# Fitting a minibinder to the EcoEI specificity protein

An exposed strand edge offers backbone hydrogen bonds, while a greasy surface beside it calls for side chains of matching shape. A binder must handle both at this site on the type I restriction enzyme EcoEI specificity protein from Bacillota. Every structure and outcome here is a computed prediction, and none comes from an experiment.

The target sequence, possibly a single domain, is: MKKVKLGEVATFINGYAFKPQDWSSEGKEIIRIQNLTKTSTEINYYSGTIDKKYIVEAGDILISWSGTLGVFQWRGRSAVLNQHIFKVVFDKIDIDKSYIYEIIQQVQQFLI

The starting minibinder, 85 residues long, is: GKKHKPVDVTIYYRTNSKKFLKYIAKLAIIAVIIILKVRGEKNLEKLKRLIEKEMRKAVKKIKKRMKKEGIDAEIEFEVNVKEEN

Structure prediction before any mutation:
Amino acid sequence: MKKVKLGEVATFINGYAFKPQDWSSEGKEIIRIQNLTKTSTEINYYSGTIDKKYIVEAGDILISWSGTLGVFQWRGRSAVLNQHIFKVVFDKIDIDKSYIYEIIQQVQQFLI
Amino acid sequence: GKKHKPVDVTIYYRTNSKKFLKYIAKLAIIAVIIILKVRGEKNLEKLKRLIEKEMRKAVKKIKKRMKKEGIDAEIEFEVNVKEEN
């Protein structure tokens, strides 16, 4: 049998620790758990520079893990990732993009 | 994250199907969700058992889906719990 550890399947990137003083009226959206769960319509923005790893593009898989536990697919414009949300990057195994939609749907149906 | 994690999961598999990779990806995400859900449990032996119980359920569901798709694969897992990874 072949073996793989979780860290050998994907990279799980925790978001940046944004603070209220980082917020702006323009720039990229800051993705927060309450936005993913639709418990807030308030959108905060960040106009500064940030490491590329914190940038989220449409189609990226996100896992919220503080407060509400869930898995989501980002569907918005290019945005920045707040802490307590993992961005899942399949940079270690070759997965056809056509399977990503199926993975998200089936994982969402699997809630513990 | 870079948090101190006492838990790791290893997945063992054998398959001749390229379609199997999506199930490994799915199982890895589910394993992370399970670990996150129970991370508050401080008794390490109980933590291991909780993760194993949920992993068995997840693997059973994945095997059922693979059978429906005609994918021949073997899947096993091991949960390791220790103070440092």

The binder's first strand pairs with target K2, V4 and L6. Its first helix lies across the hydrophobic surface, and its second reaches target Q106 and F110. Each design is made from, and compared with, the best so far, called the template.

## The first helix and the hydrophobic surface

Is I24→W predicted to raise affinity, lower it or leave it alone? It lowers predicted affinity sharply. Binder I24, in the first helix, rests against target V9, and with tryptophan there the binder finds no reliable placement. The large rings may not fit the space, though there are no dependable new contacts to confirm this.

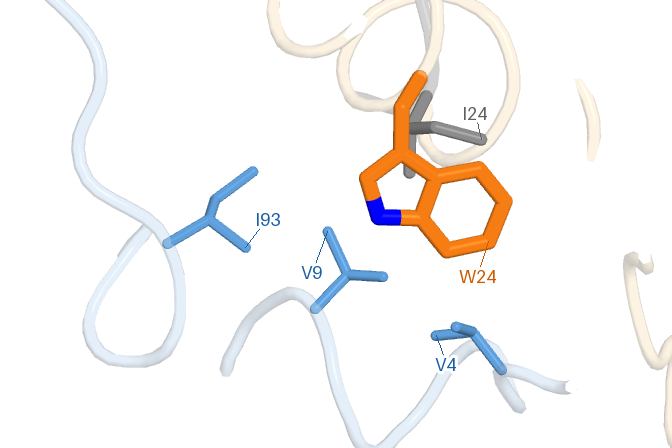
I24→W is shown with the old side chain in gray, the new one in orange, and target V4, V9 and I93 in blue. These views use one predicted model apiece and draw its polar contacts as dashes; the text follows the consensus of the predictions, so the two can differ.

Is V32→M together with E74→R expected to improve on the template? Yes, it is a predicted improvement, and this design becomes the template. In the first helix, M32 keeps valine's contact with target F12, while neighboring binder I33 gains target I63. On the second strand, R74 only grazes target M1, where glutamate lay against it. Flexible methionine may settle better into the hydrophobic surface, but neither substitution can be credited alone.

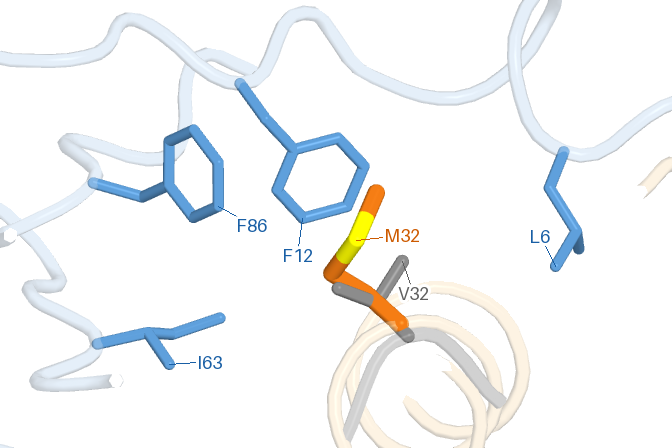
V32→M is shown with target L6, F12, I63 and F86.

Does A28→R with I33→L weaken or strengthen the modelled grip? The pair weakens it greatly. Binder A28 touches target V9, whereas arginine spreads across target V4, L6, V9 and I93 and hydrogen-bonds to the backbone of K92. Binder L33 keeps target L111 but trades I63 and L69 for V107. The whole binder shifts, gaining some contacts while its I24, A25 and K26 lose their packing with target V9, F90 and Q106, respectively. New contacts evidently need not mean a better fit.

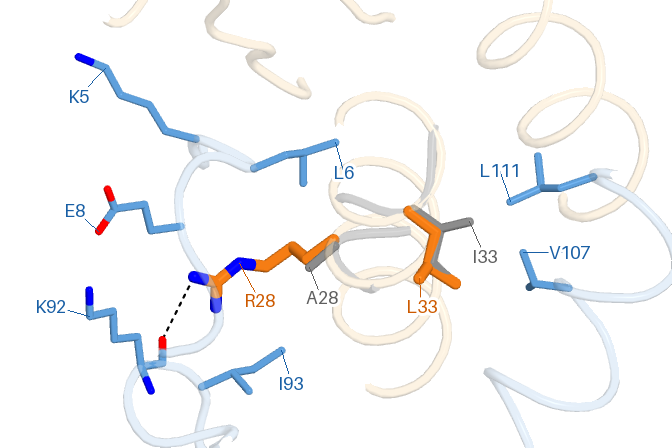
A28→R and I33→L are shown, the old binder overlaid on the new pose, with target K5, L6, E8, K92, I93, V107 and L111.

Would you class A25→L as affinity-enhancing, affinity-reducing or neutral? It is predicted to be strongly affinity-reducing. Alanine in this first-helix position sits against target F90, while leucine reaches target I93, I95 and I103 instead. Despite gains elsewhere, binder I24 loses target V9, binder I33 loses target I63, and the salt bridge from binder D8 to target K5 breaks. The extra bulk probably disturbs how the helix sits.

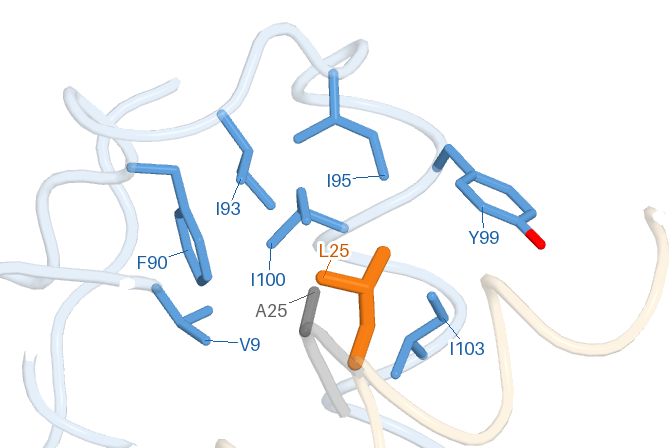
A25→L is shown with target V9, F90, I93, I95, Y99, I100 and I103.

Is I33→L alone a predicted improvement? No, it is roughly equal, and isoleucine stays. Leucine retains target I63, L69 and L111 and adds V71, so either hydrophobic shape seems acceptable. This points to A28→R as the likely source of the earlier pair's loss, perhaps because a long, charged side chain suits that greasy spot poorly.

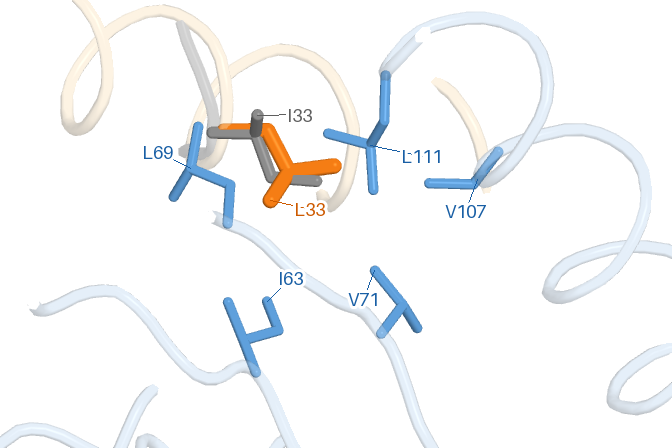
I33→L is shown with target I63, L69, V71, V107 and L111.

## The N-terminal loop and the helix face

Does K3→F tighten or loosen the predicted hold on the target? Neither, the hold is essentially unchanged. Binder K3, in a loop, has no lasting target partner, while phenylalanine meets the aromatic rings of target W65 and F86. Pinning down a loop may cost as much as that contact returns, and the substitution is not kept.

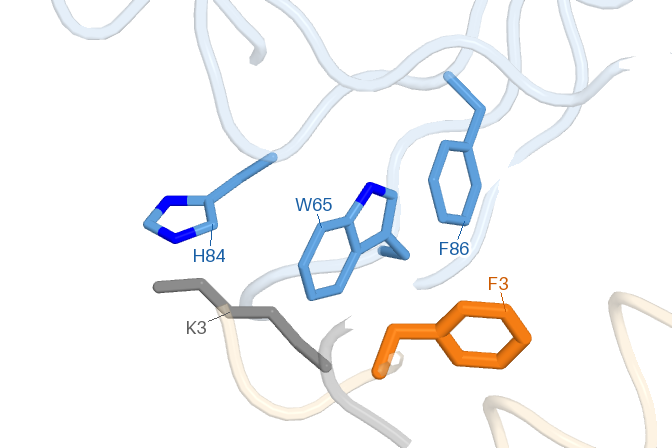
K3→F is shown with target W65, H84 and F86.

Does computed affinity rise, fall or stay level with A25→I? It falls, though less severely than with leucine. Isoleucine preserves alanine's contact with target F90 and adds I95 and I103, but binder R39 loses its hydrogen bond to the backbone of target W65. Both larger residues fare worse, which suggests that the helix needs a small side chain here to lie close.

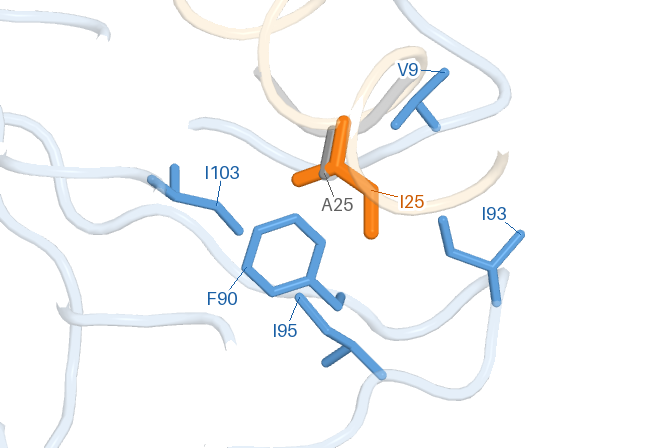
A25→I is shown with target V9, F90, I93, I95 and I103.

Would L21→N combined with A31→P be an advance on the template? No, the prediction is a long step backward, with no trustworthy bound arrangement. In the template's first helix, L21 brushes target I93, D94 and I95, and A31 meets target L6. Proline may disrupt the helix, and asparagine gives up a hydrophobic side chain, but their effects cannot be separated.

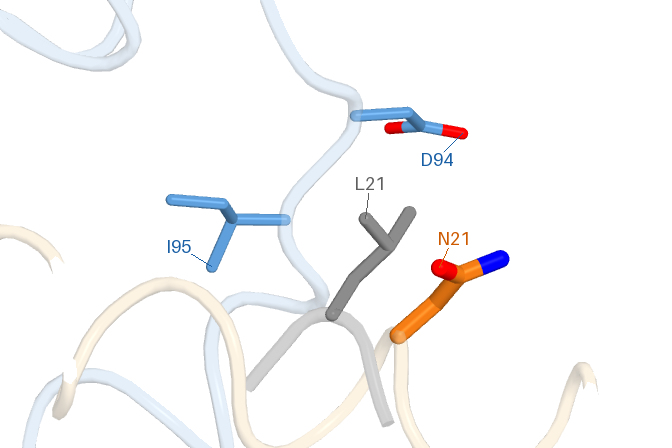
L21→N is shown with target D94 and I95.

## The paired strand and the polar rim

Is the modelled grip stronger or weaker with V9→M? It is much the same, so valine remains. On the binder's first strand, methionine keeps the backbone hydrogen bond to target L6 but loses valine's packing against that residue. The backbone pairing may matter more here than the side chain.

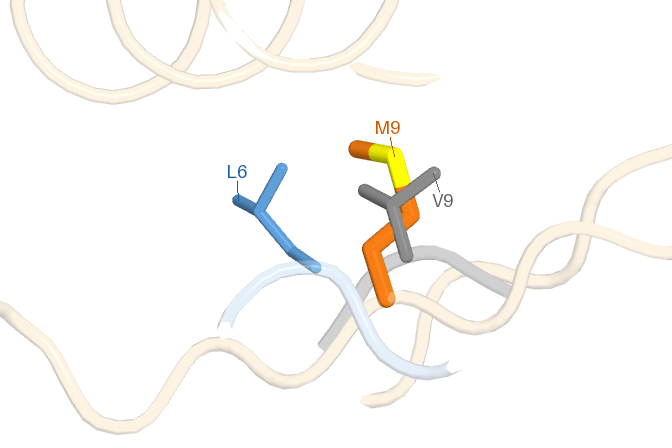
V9→M is shown with target L6.

Is Y23→D favorable, unfavorable or neutral for predicted affinity? It is neutral, and is not carried forward. Binder Y23, in the first helix, only skims target E102 and Q106, and aspartate finds no steady partner. Elsewhere, gains such as binder I11 meeting target V4 accompany the loss of binder R65's packing with target Q106. Position 23 appears peripheral.

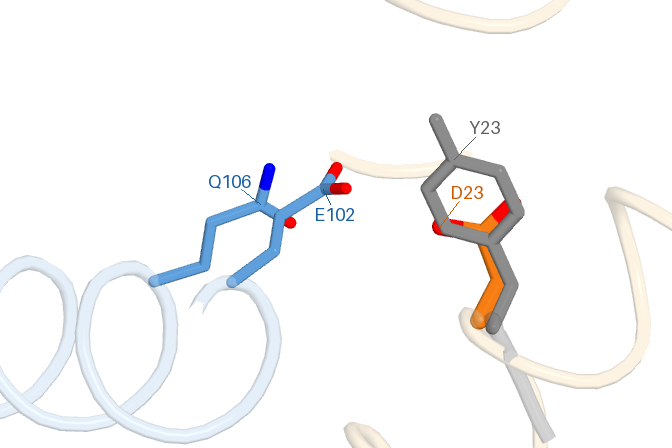
Y23→D is shown with target E102 and Q106.

Does K26→Q improve on the template? Yes, it is predicted to bind better and becomes the new template. In the first helix, lysine touches and hydrogen-bonds to target Q106. Glutamine gives up that bond but lies against both Q106 and I103 of the target, while binder I29 gains target I63 and V88. A shorter, uncharged side chain plausibly suits this border between polar and hydrophobic surface.

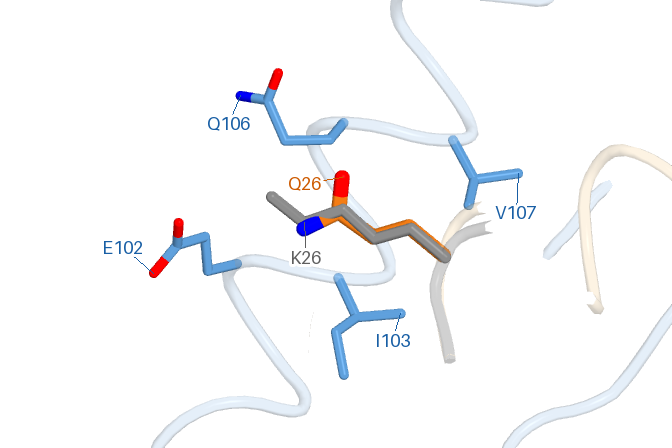
K26→Q is shown with target E102, I103, Q106 and V107.

Do D8→L and R65→N together strengthen or weaken the predicted grip? Neither, and the template stands. On the first strand, leucine forfeits aspartate's salt bridge to target K5. On the second helix, asparagine loses arginine's salt bridge to target E102 but still hydrogen-bonds to Q106. Among other gains and losses, binder I11 picks up target V4 and L6. Such packing may compensate, or the salt bridges may be worth little in competition with water.

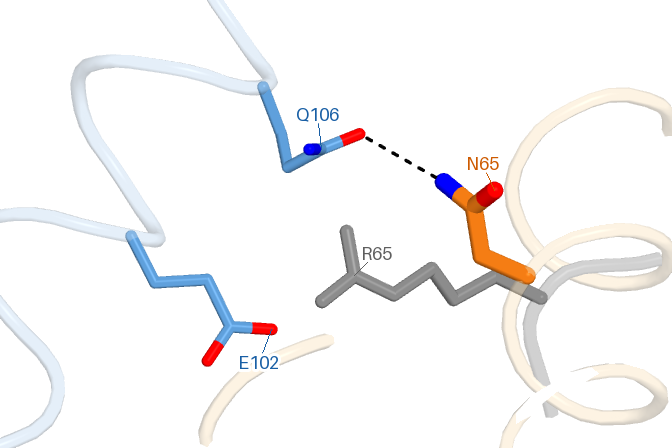
R65→N is shown with target E102 and Q106.

## Around target Y99 and the strand edge

How would you classify K19→R, as raising, lowering or preserving affinity? It is predicted to preserve it, and lysine stays. Both side chains carry a positive charge, and from this first-helix position both make only glancing contact with target Y99.

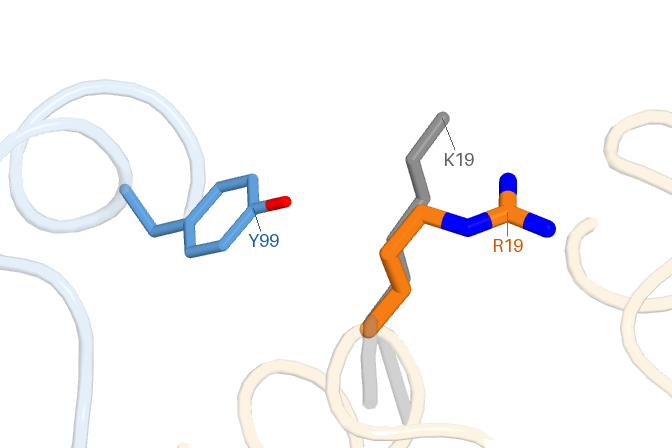
K19→R is shown with target Y99.

Is A31→S expected to be an improvement? Yes, predicted binding improves, and the template takes on serine. Alanine in this first-helix position rests against target L6, whereas serine hardly reaches it. Binder I11 and L27 now meet target L6, and binder Y13 gains target K3, although binder I29 loses target V88. Serine shows no hydrogen bond to the target, so the benefit may come indirectly, from neighbors settling around the strand edge.

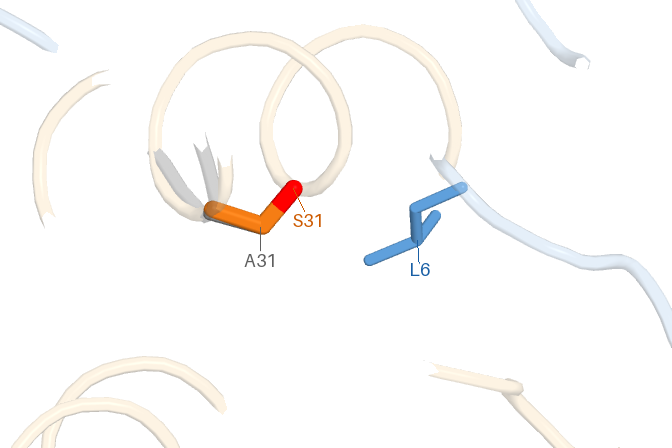
A31→S is shown with target L6.

On this serine-bearing template, does K19→R firm up or relax the modelled grip? Neither, it is again essentially unchanged, and lysine is retained. Arginine, like lysine, merely brushes target Y99, consistent with a position at the margin of the interface.

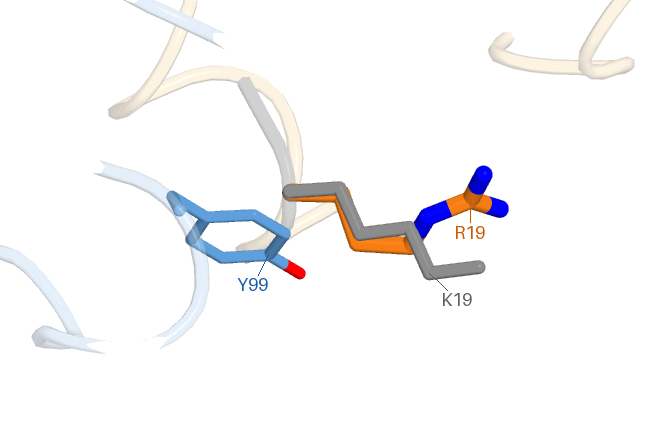
K19→R is shown beside target Y99.

Should T10→V enhance affinity, reduce it or make no difference? It makes little predicted difference and is not adopted. Threonine and valine are similarly branched residues that suit a strand, and both lie against target K3. Binder I11 gains target V4, while binder D8 and Y13 lose packing with target K5 and K3, and binder R65 loses its hydrogen bond to target Q106. The threonine hydroxyl seems dispensable.

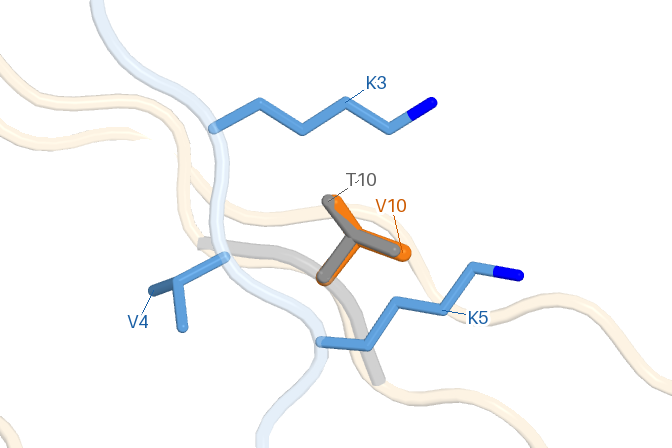
T10→V is shown with target K3, V4 and K5.

## The interface as a whole

The best design carries K26→Q, A31→S, V32→M and E74→R, and is predicted to bind far better than the start, with a confidently modelled interface.

Its sequence is: GKKHKPVDVTIYYRTNSKKFLKYIAQLAIISMIIILKVRGEKNLEKLKRLIEKEMRKAVKKIKKRMKKEGIDARIEFEVNVKEEN

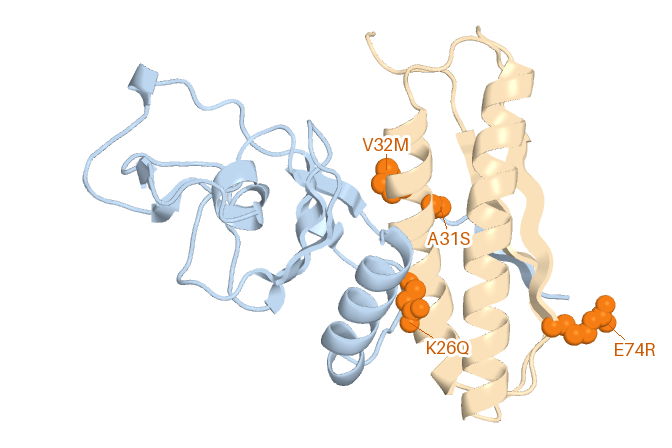
The final complex is shown with the target in pale blue, the binder in pale orange, and side chains that differ from the start as orange spheres.

The predictions favor a binder strand whose V9, I11 and Y13 pair through the backbone with target L6, V4 and K2. Beside it they favor an intact, largely hydrophobic helix face: binder I24 against target V4 and V9, binder I29 against target I63, F90 and V107, and binder I30 and L36 against target F110 and W65, respectively. Binder position 33 accepts isoleucine or leucine. Methionine fits at 32, though its gain is seen only together with R74.

Along that binder helix, the predictions favor alanine at 25 and probably 28, uncharged glutamine at 26 and small serine at 31. They show little response to the substitutions tried at binder positions 3, 8, 9, 10, 19, 23 and 65. They argue against tryptophan at 24 and larger side chains at 25 and, less certainly because these come in pairs, against arginine at 28 and the combination of asparagine at 21 with proline at 31.